Researcher: The target is a DUF4142 domain-containing protein from Xanthomonadaceae.

Target sequence: MIGKVFKLALLAGAGVAAWKAATRHAPGSFYEQALRSGAAEVEASKSAQLRGASAELRRFAQEMEHDHNELNQQLSEASGLEVPQPDARQLAMLRQLDANQGAEYDRAWLRHMARSHAKAIRLYQQTVDHAGPGAQVASKALPKLREHARRVEELQRTPREVRSTEPQATI

Starting nanobody, numbered sequentially along its chain: QVQLVESGGGLVQPGGSLRLSCAASRSISSLNLIGWYRQAPGKERESVASHRFGGPPNYADSVKGRFTISRDNAKNTVYLQMNSLKPEDTAVYYCTTYSYGEPGISWGQGTQVTVSS

All structures and binding effects here are computed, and only experiments could confirm them.

In the binder's CDR2, Arg52 lies against target Arg95 and forms a salt bridge with Asp98. In CDR3, Glu102 hydrogen-bonds through its backbone to target Lys46. Does R52A+E102V sacrifice binding strength?

Modeller: No, predicted strength improves, and this becomes the parent sequence. Ala52 rests against target Arg51 and Asp98, and Val102 keeps the backbone bond. Removing a positive charge near the target's arginines may help, but the mutations' effects cannot be separated.

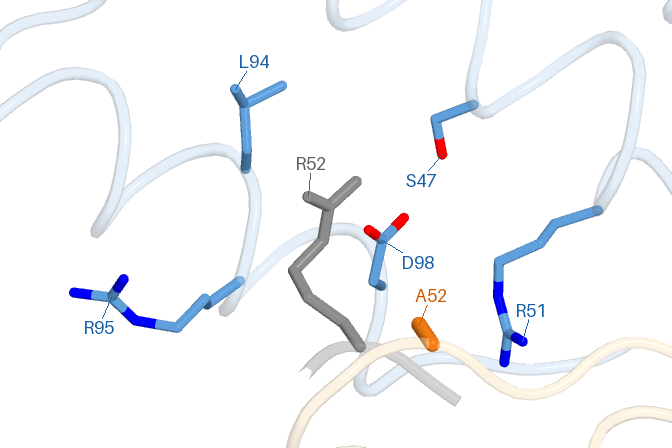
R52A near target Arg51, Arg95 and Asp98, with the old side chain gray, the new one orange and target residues blue. Each close-up shows one of several predicted models, with close polar atoms joined by dashes; the text counts only contacts that most of the models share.

Researcher: Ser99 in CDR3 also makes a backbone hydrogen bond to target Lys46. Does S99I impair binding?

Modeller: No, it greatly improves predicted binding and is carried forward. Ile99 keeps that bond, and binder Pro57 gains one to target Gln101. No new contact from isoleucine explains the gain; perhaps it steadies the loop.

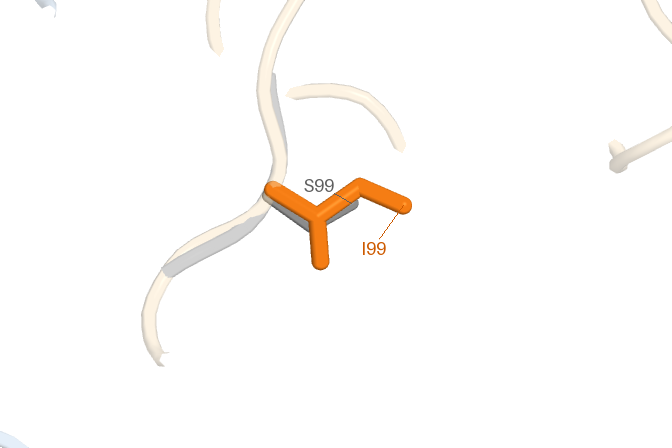
S99I, with no target residue near enough to draw.

Researcher: Asn58 in CDR2 hydrogen-bonds to the backbone of target Arg51 and Gly102, and touches Arg51 and Gln101. Does N58Y make the nanobody a weaker binder?

Modeller: Yes, much weaker in the prediction. Tyr58 retains only the Gln101 contact, and framework Ser47 loses its bond to target Leu50. A bulky ring probably cannot replace the small amide that reaches the target's backbone.

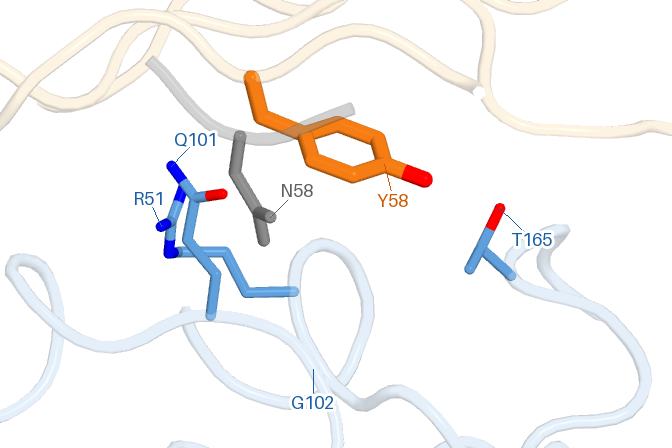
N58Y beside target Arg51, Gln101 and Gly102.

Researcher: Tyr100 in CDR3 nestles against target Glu43, Leu91 and Leu94. What happens to binding with Y100W?

Modeller: It likely drops sharply. Trp100 touches the same residues, but framework Tyr37 and Ser47 rearrange their contacts around target Gln49, Leu50 and Arg58. The larger ring may disturb how the whole binder sits.

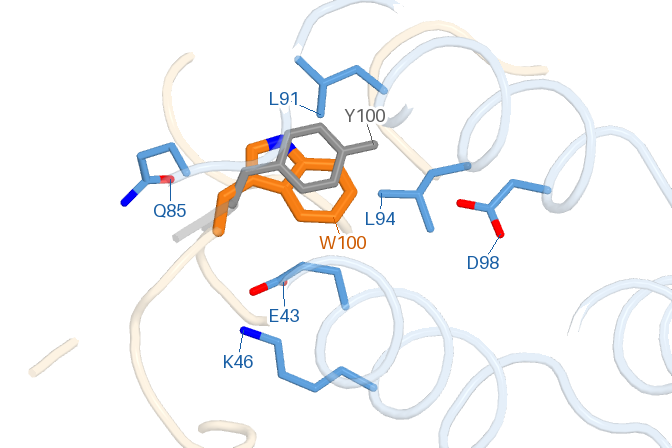
Y100W among target Glu43, Leu91 and Leu94.

Researcher: Leu33 in CDR1 contacts target Ser47, Leu50 and Arg51. Following L33T, how does the binder compare with the parent sequence?

Modeller: It is predicted to bind comparably, so the parent sequence stays. Thr33 no longer reaches target Ser47 but still meets Leu50 and Arg51, for which a smaller uncharged side chain seems sufficient.

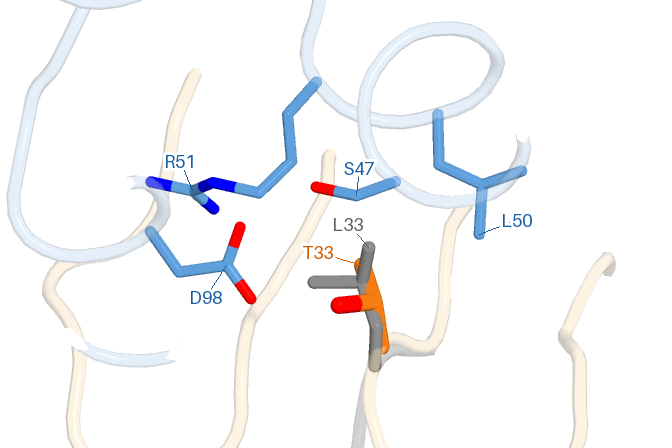
L33T facing target Ser47, Leu50 and Arg51.

Researcher: Does L33E, replacing that same leucine, sacrifice binding strength?

Modeller: Yes, a great deal of predicted strength is lost. Glu33 forms a salt bridge with target Arg51 but also approaches the negative Asp98. Repulsion, and the cost of burying a charge beside target Leu50, probably outweigh the bridge.

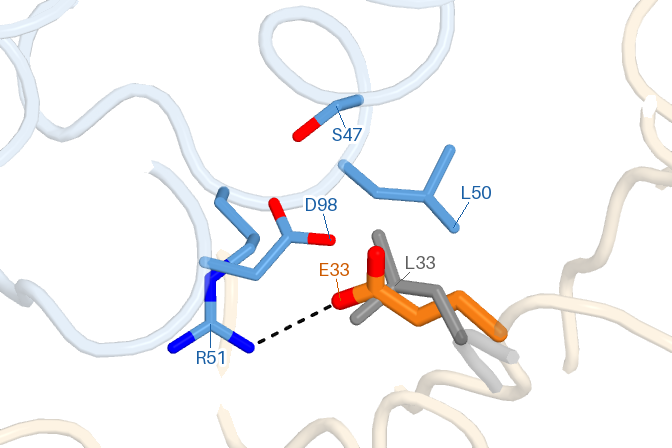
L33E with target Leu50, Arg51 and Asp98.

Researcher: The backbone of Gly101 in CDR3 hydrogen-bonds to target Glu43. Does G101N impair binding?

Modeller: No, modelled binding is left about the same, and the mutation is not kept. Asn101 preserves that bond, adds bonds to the backbone of target Val83 and Pro84, and touches Gln85. These may merely replace bonds to water.

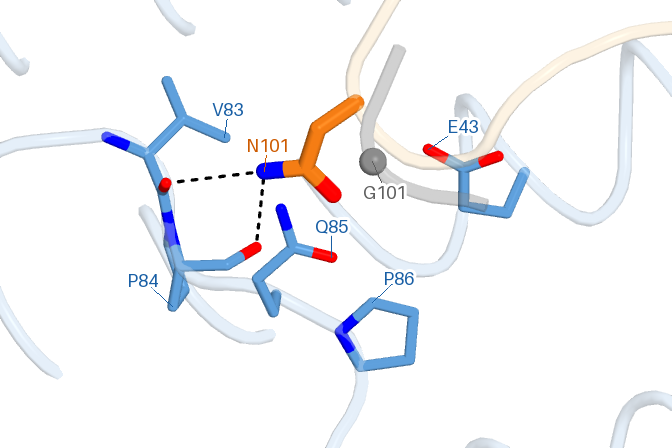
G101N near target Glu43, Val83, Pro84 and Gln85.

Researcher: In CDR3, Ile99 and Gly104 make backbone bonds to target Lys46 and Glu65, respectively. Does I99V+G104P weaken the binder?

Modeller: Yes, it is expected to be far weaker. Val99 has no stable contact, Pro104 only grazes target Lys46, and framework Glu44 loses its salt bridge to target Arg59. Proline restricts the backbone and lacks an amide hydrogen, so it may distort the loop, though valine could also contribute.

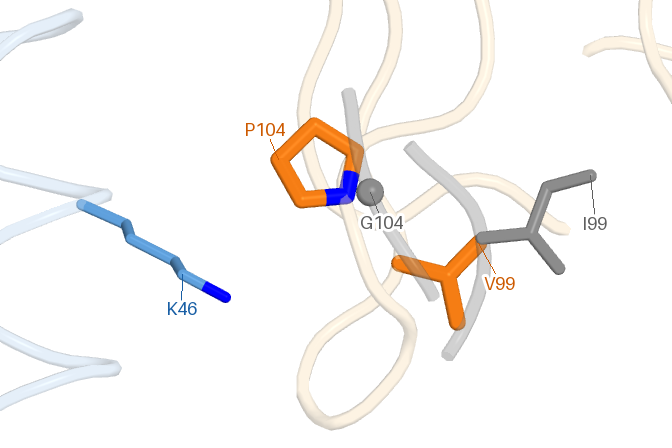
I99V+G104P near target Lys46, with the old binder overlaid on the new pose.

Researcher: Ser50 in CDR2 hydrogen-bonds to target Arg51. What happens to binding in the S50P variant?

Modeller: It likely falls a long way. Pro50 hardly reaches that arginine, the binder shifts, and framework Tyr37 and Ser47 lose their bonds to the backbone of target Gln49 and Leu50, respectively. Proline removes the hydroxyl and probably strains the strand.

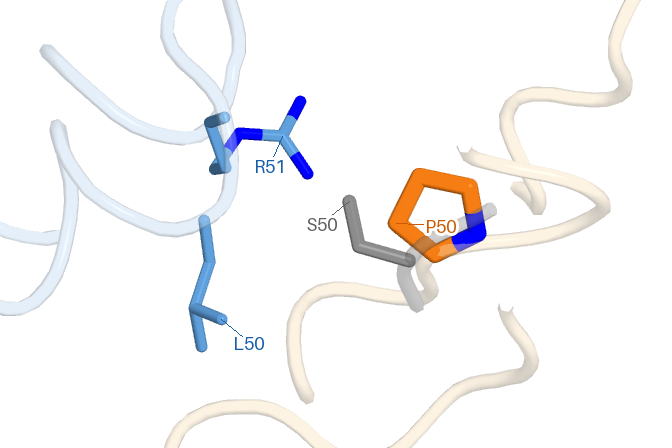
S50P beside target Leu50 and Arg51.

Researcher: Back at Ile99, with its backbone bond to target Lys46, how does I99Q compare with the parent sequence?

Modeller: It is predicted to bind much worse. The bond survives, although binder Asn58 loses its own to target Gly102. Since serine and glutamine both trail isoleucine, hydrophobic bulk here may support the loop from within.

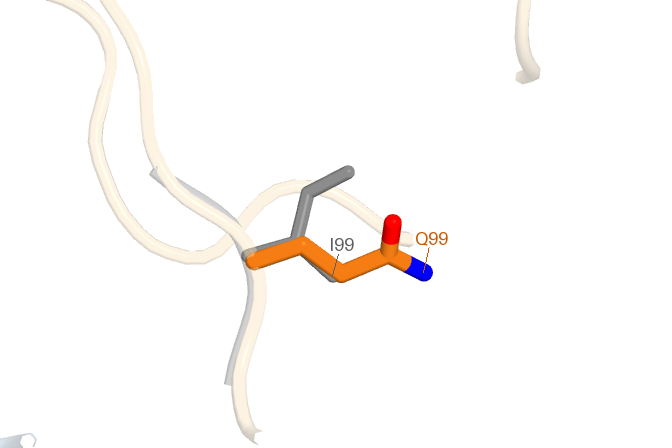
I99Q, with no target residue within drawing range.

Researcher: Pro56 in CDR2 makes a backbone bond to target Arg51 and rests on Ala99 and Gln101, while binder Tyr100 meets target Glu43, Leu91 and Leu94. Does P56Y+Y100E sacrifice binding strength?

Modeller: Yes, heavily by prediction, and no reliable bound arrangement emerges. Glutamate would plausibly suit neither the target's leucines nor its Glu43, but the new tyrosine may share the blame.

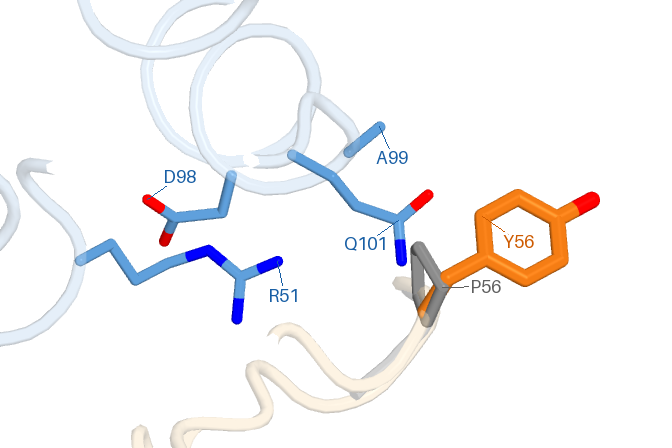
P56Y, overlaid on the earlier pose, with target Arg51, Ala99 and Gln101.

Researcher: In CDR3, Pro103 just brushes target Glu65, and Gly104 bonds to it through the backbone. Does P103Y+G104P impair binding?

Modeller: Yes, predicted binding is severely impaired, and the binder's placement is too uncertain to read contacts. Both candidates containing Pro104 fare badly, which suggests the loop needs glycine's flexibility, but neither isolates that mutation.

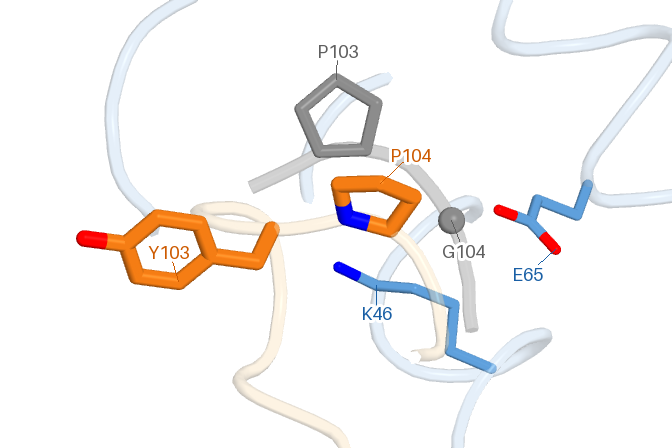
P103Y+G104P, overlaid on the earlier pose, near target Lys46 and Glu65.

Researcher: The binder's Tyr98, in CDR3, lies against target Lys46 and Ser47. Does Y98L make it a weaker binder?

Modeller: No, a stronger one in the model, and this becomes the parent sequence. Leu98 contacts target Lys46 and Leu50. Binder Tyr100 now touches target Ser47 and hydrogen-bonds to Asp98, although binder Gly104 loses its bond to target Glu65. Leucine probably fits the hydrophobic surface better and leaves Tyr100 room to settle.

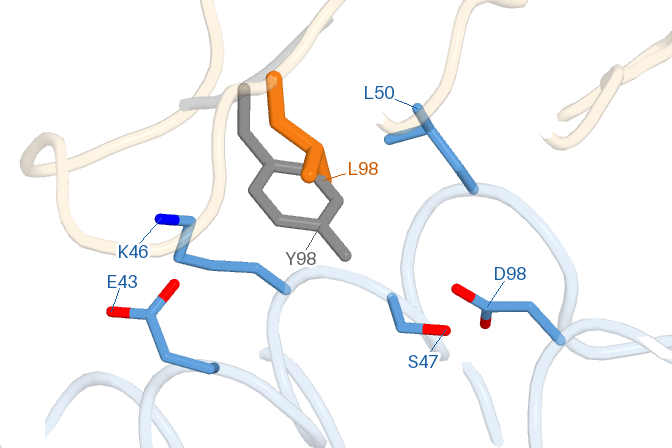
Y98L among target Lys46, Ser47, Leu50 and Asp98.

Researcher: Binder Leu33 now touches target Ser47, Leu50, Arg51 and Asp98, and the backbone of binder Gly101 bonds to target Glu43 and Gln85. What happens to binding with L33N+G101E?

Modeller: It likely declines steeply. Asn33 keeps target Leu50 and takes up a bond to Asp98, while binder Tyr100 loses its bond to that aspartate. Glu101 gives up both backbone bonds. Poorer packing at 33 or repulsion from target Glu43 could each be responsible.

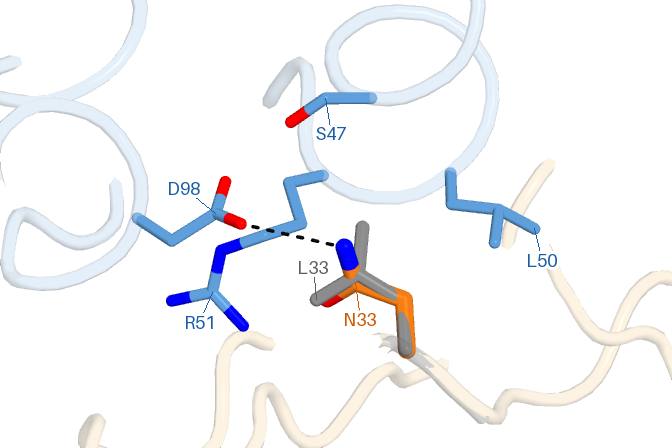
L33N with target Ser47, Leu50, Arg51 and Asp98.

Researcher: Take that leucine again, with binder Tyr100, which touches target Glu43, Ser47, Leu91 and Leu94 and bonds to Asp98. Following L33R+Y100T, how does the binder compare?

Modeller: It is expected to bind far worse than the parent sequence, with no dependable docking position. Arginine would put a positive charge by target Arg51, and threonine is probably too short to cover the target's leucines. Either could account for the loss.

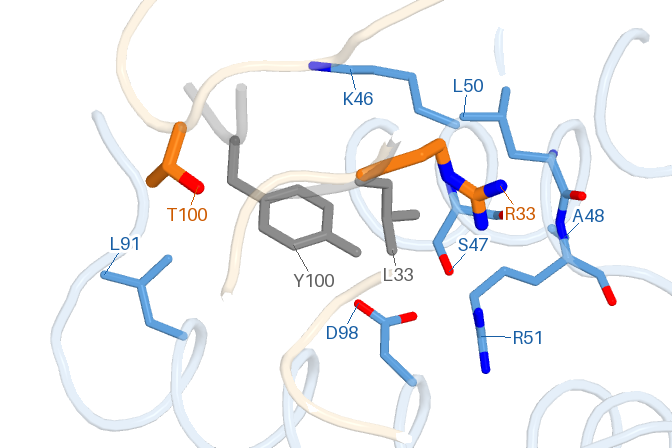
L33R+Y100T, overlaid on the earlier pose, near target Leu50, Arg51, Leu91 and Asp98.

Researcher: Ile34 in CDR1 makes only glancing contact with target Leu50, and Pro57 in CDR2 has a backbone bond to target Gln101. Does I34V+P57T sacrifice binding strength?

Modeller: No, predicted strength is preserved, and the parent sequence stands. Both contacts persist, while binder Asn58 trades its bonds to the target's backbone for one to the Arg51 side chain. Neither mutated side chain seems central to the interface.

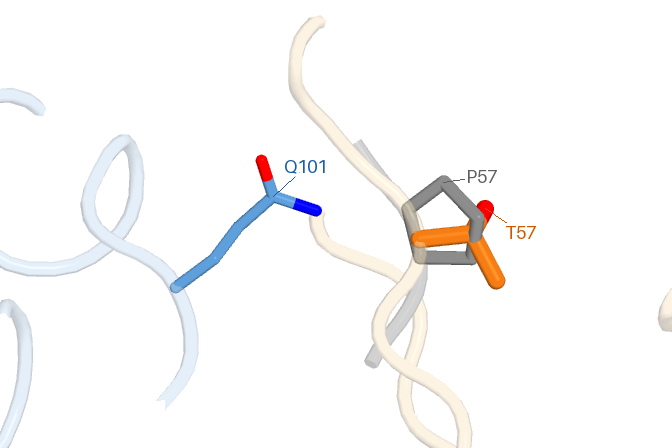
P57T next to target Gln101.

Researcher: Binder Pro56 rests on target Ala99 and Gln101 and makes a backbone bond to Arg51. Does P56S impair binding?

Modeller: No, computed binding is about unchanged, and the mutation is not adopted. Ser56 gives up the packing but keeps the bond, suggesting that the backbone matters more here than the ring.

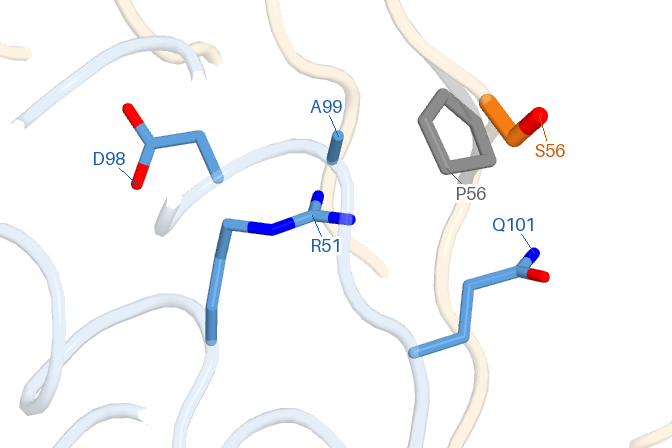
P56S near target Arg51, Ala99 and Gln101.

Researcher: Which design is best overall, and what does this target want from a binder?

Modeller: The best carries R52A+Y98L+S99I+E102V. It is predicted to bind far better than the starting nanobody, with a confidently modelled interface.

Its sequence is: QVQLVESGGGLVQPGGSLRLSCAASRSISSLNLIGWYRQAPGKERESVASHAFGGPPNYADSVKGRFTISRDNAKNTVYLQMNSLKPEDTAVYYCTTLIYGVPGISWGQGTQVTVSS

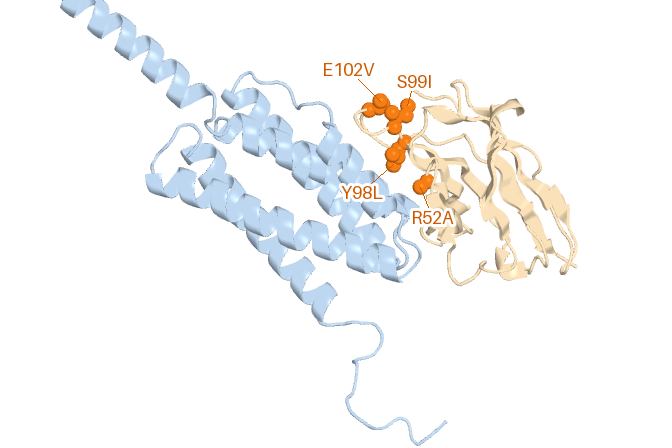
The final complex, with the target pale blue, the binder pale orange and the mutated side chains as orange spheres.

The predictions favor covering the target's helical stretch from Glu43 to Arg51 with moderately sized, uncharged side chains. Binder Leu33, Leu98 and Ile105 gather around target Leu50, with threonine tolerated at 33. Binder Tyr100 covers target Leu91 and Leu94 and bonds to Asp98. Isoleucine is preferred at binder position 99, apparently to support a CDR3 whose backbone grips target Glu43, Lys46 and Gln85. Ala52 and Val102 are supported only as a pair.

Small polar side chains suit binder positions 50 and 58, where serine and asparagine bond to target Arg51 and the nearby backbone. Framework Tyr37, Glu44 and Ser47 add polar anchors, while binder positions 34, 56 and 57 accept the modest changes tried.

The predictions disfavor glutamate at binder position 33, larger rings at 58 and 100, polar residues at 99, and proline at 50. From paired mutations, they also caution against proline at 104, arginine at 33 and glutamate at 100 or 101. An added salt bridge or hydrogen bond does not by itself mean better predicted binding.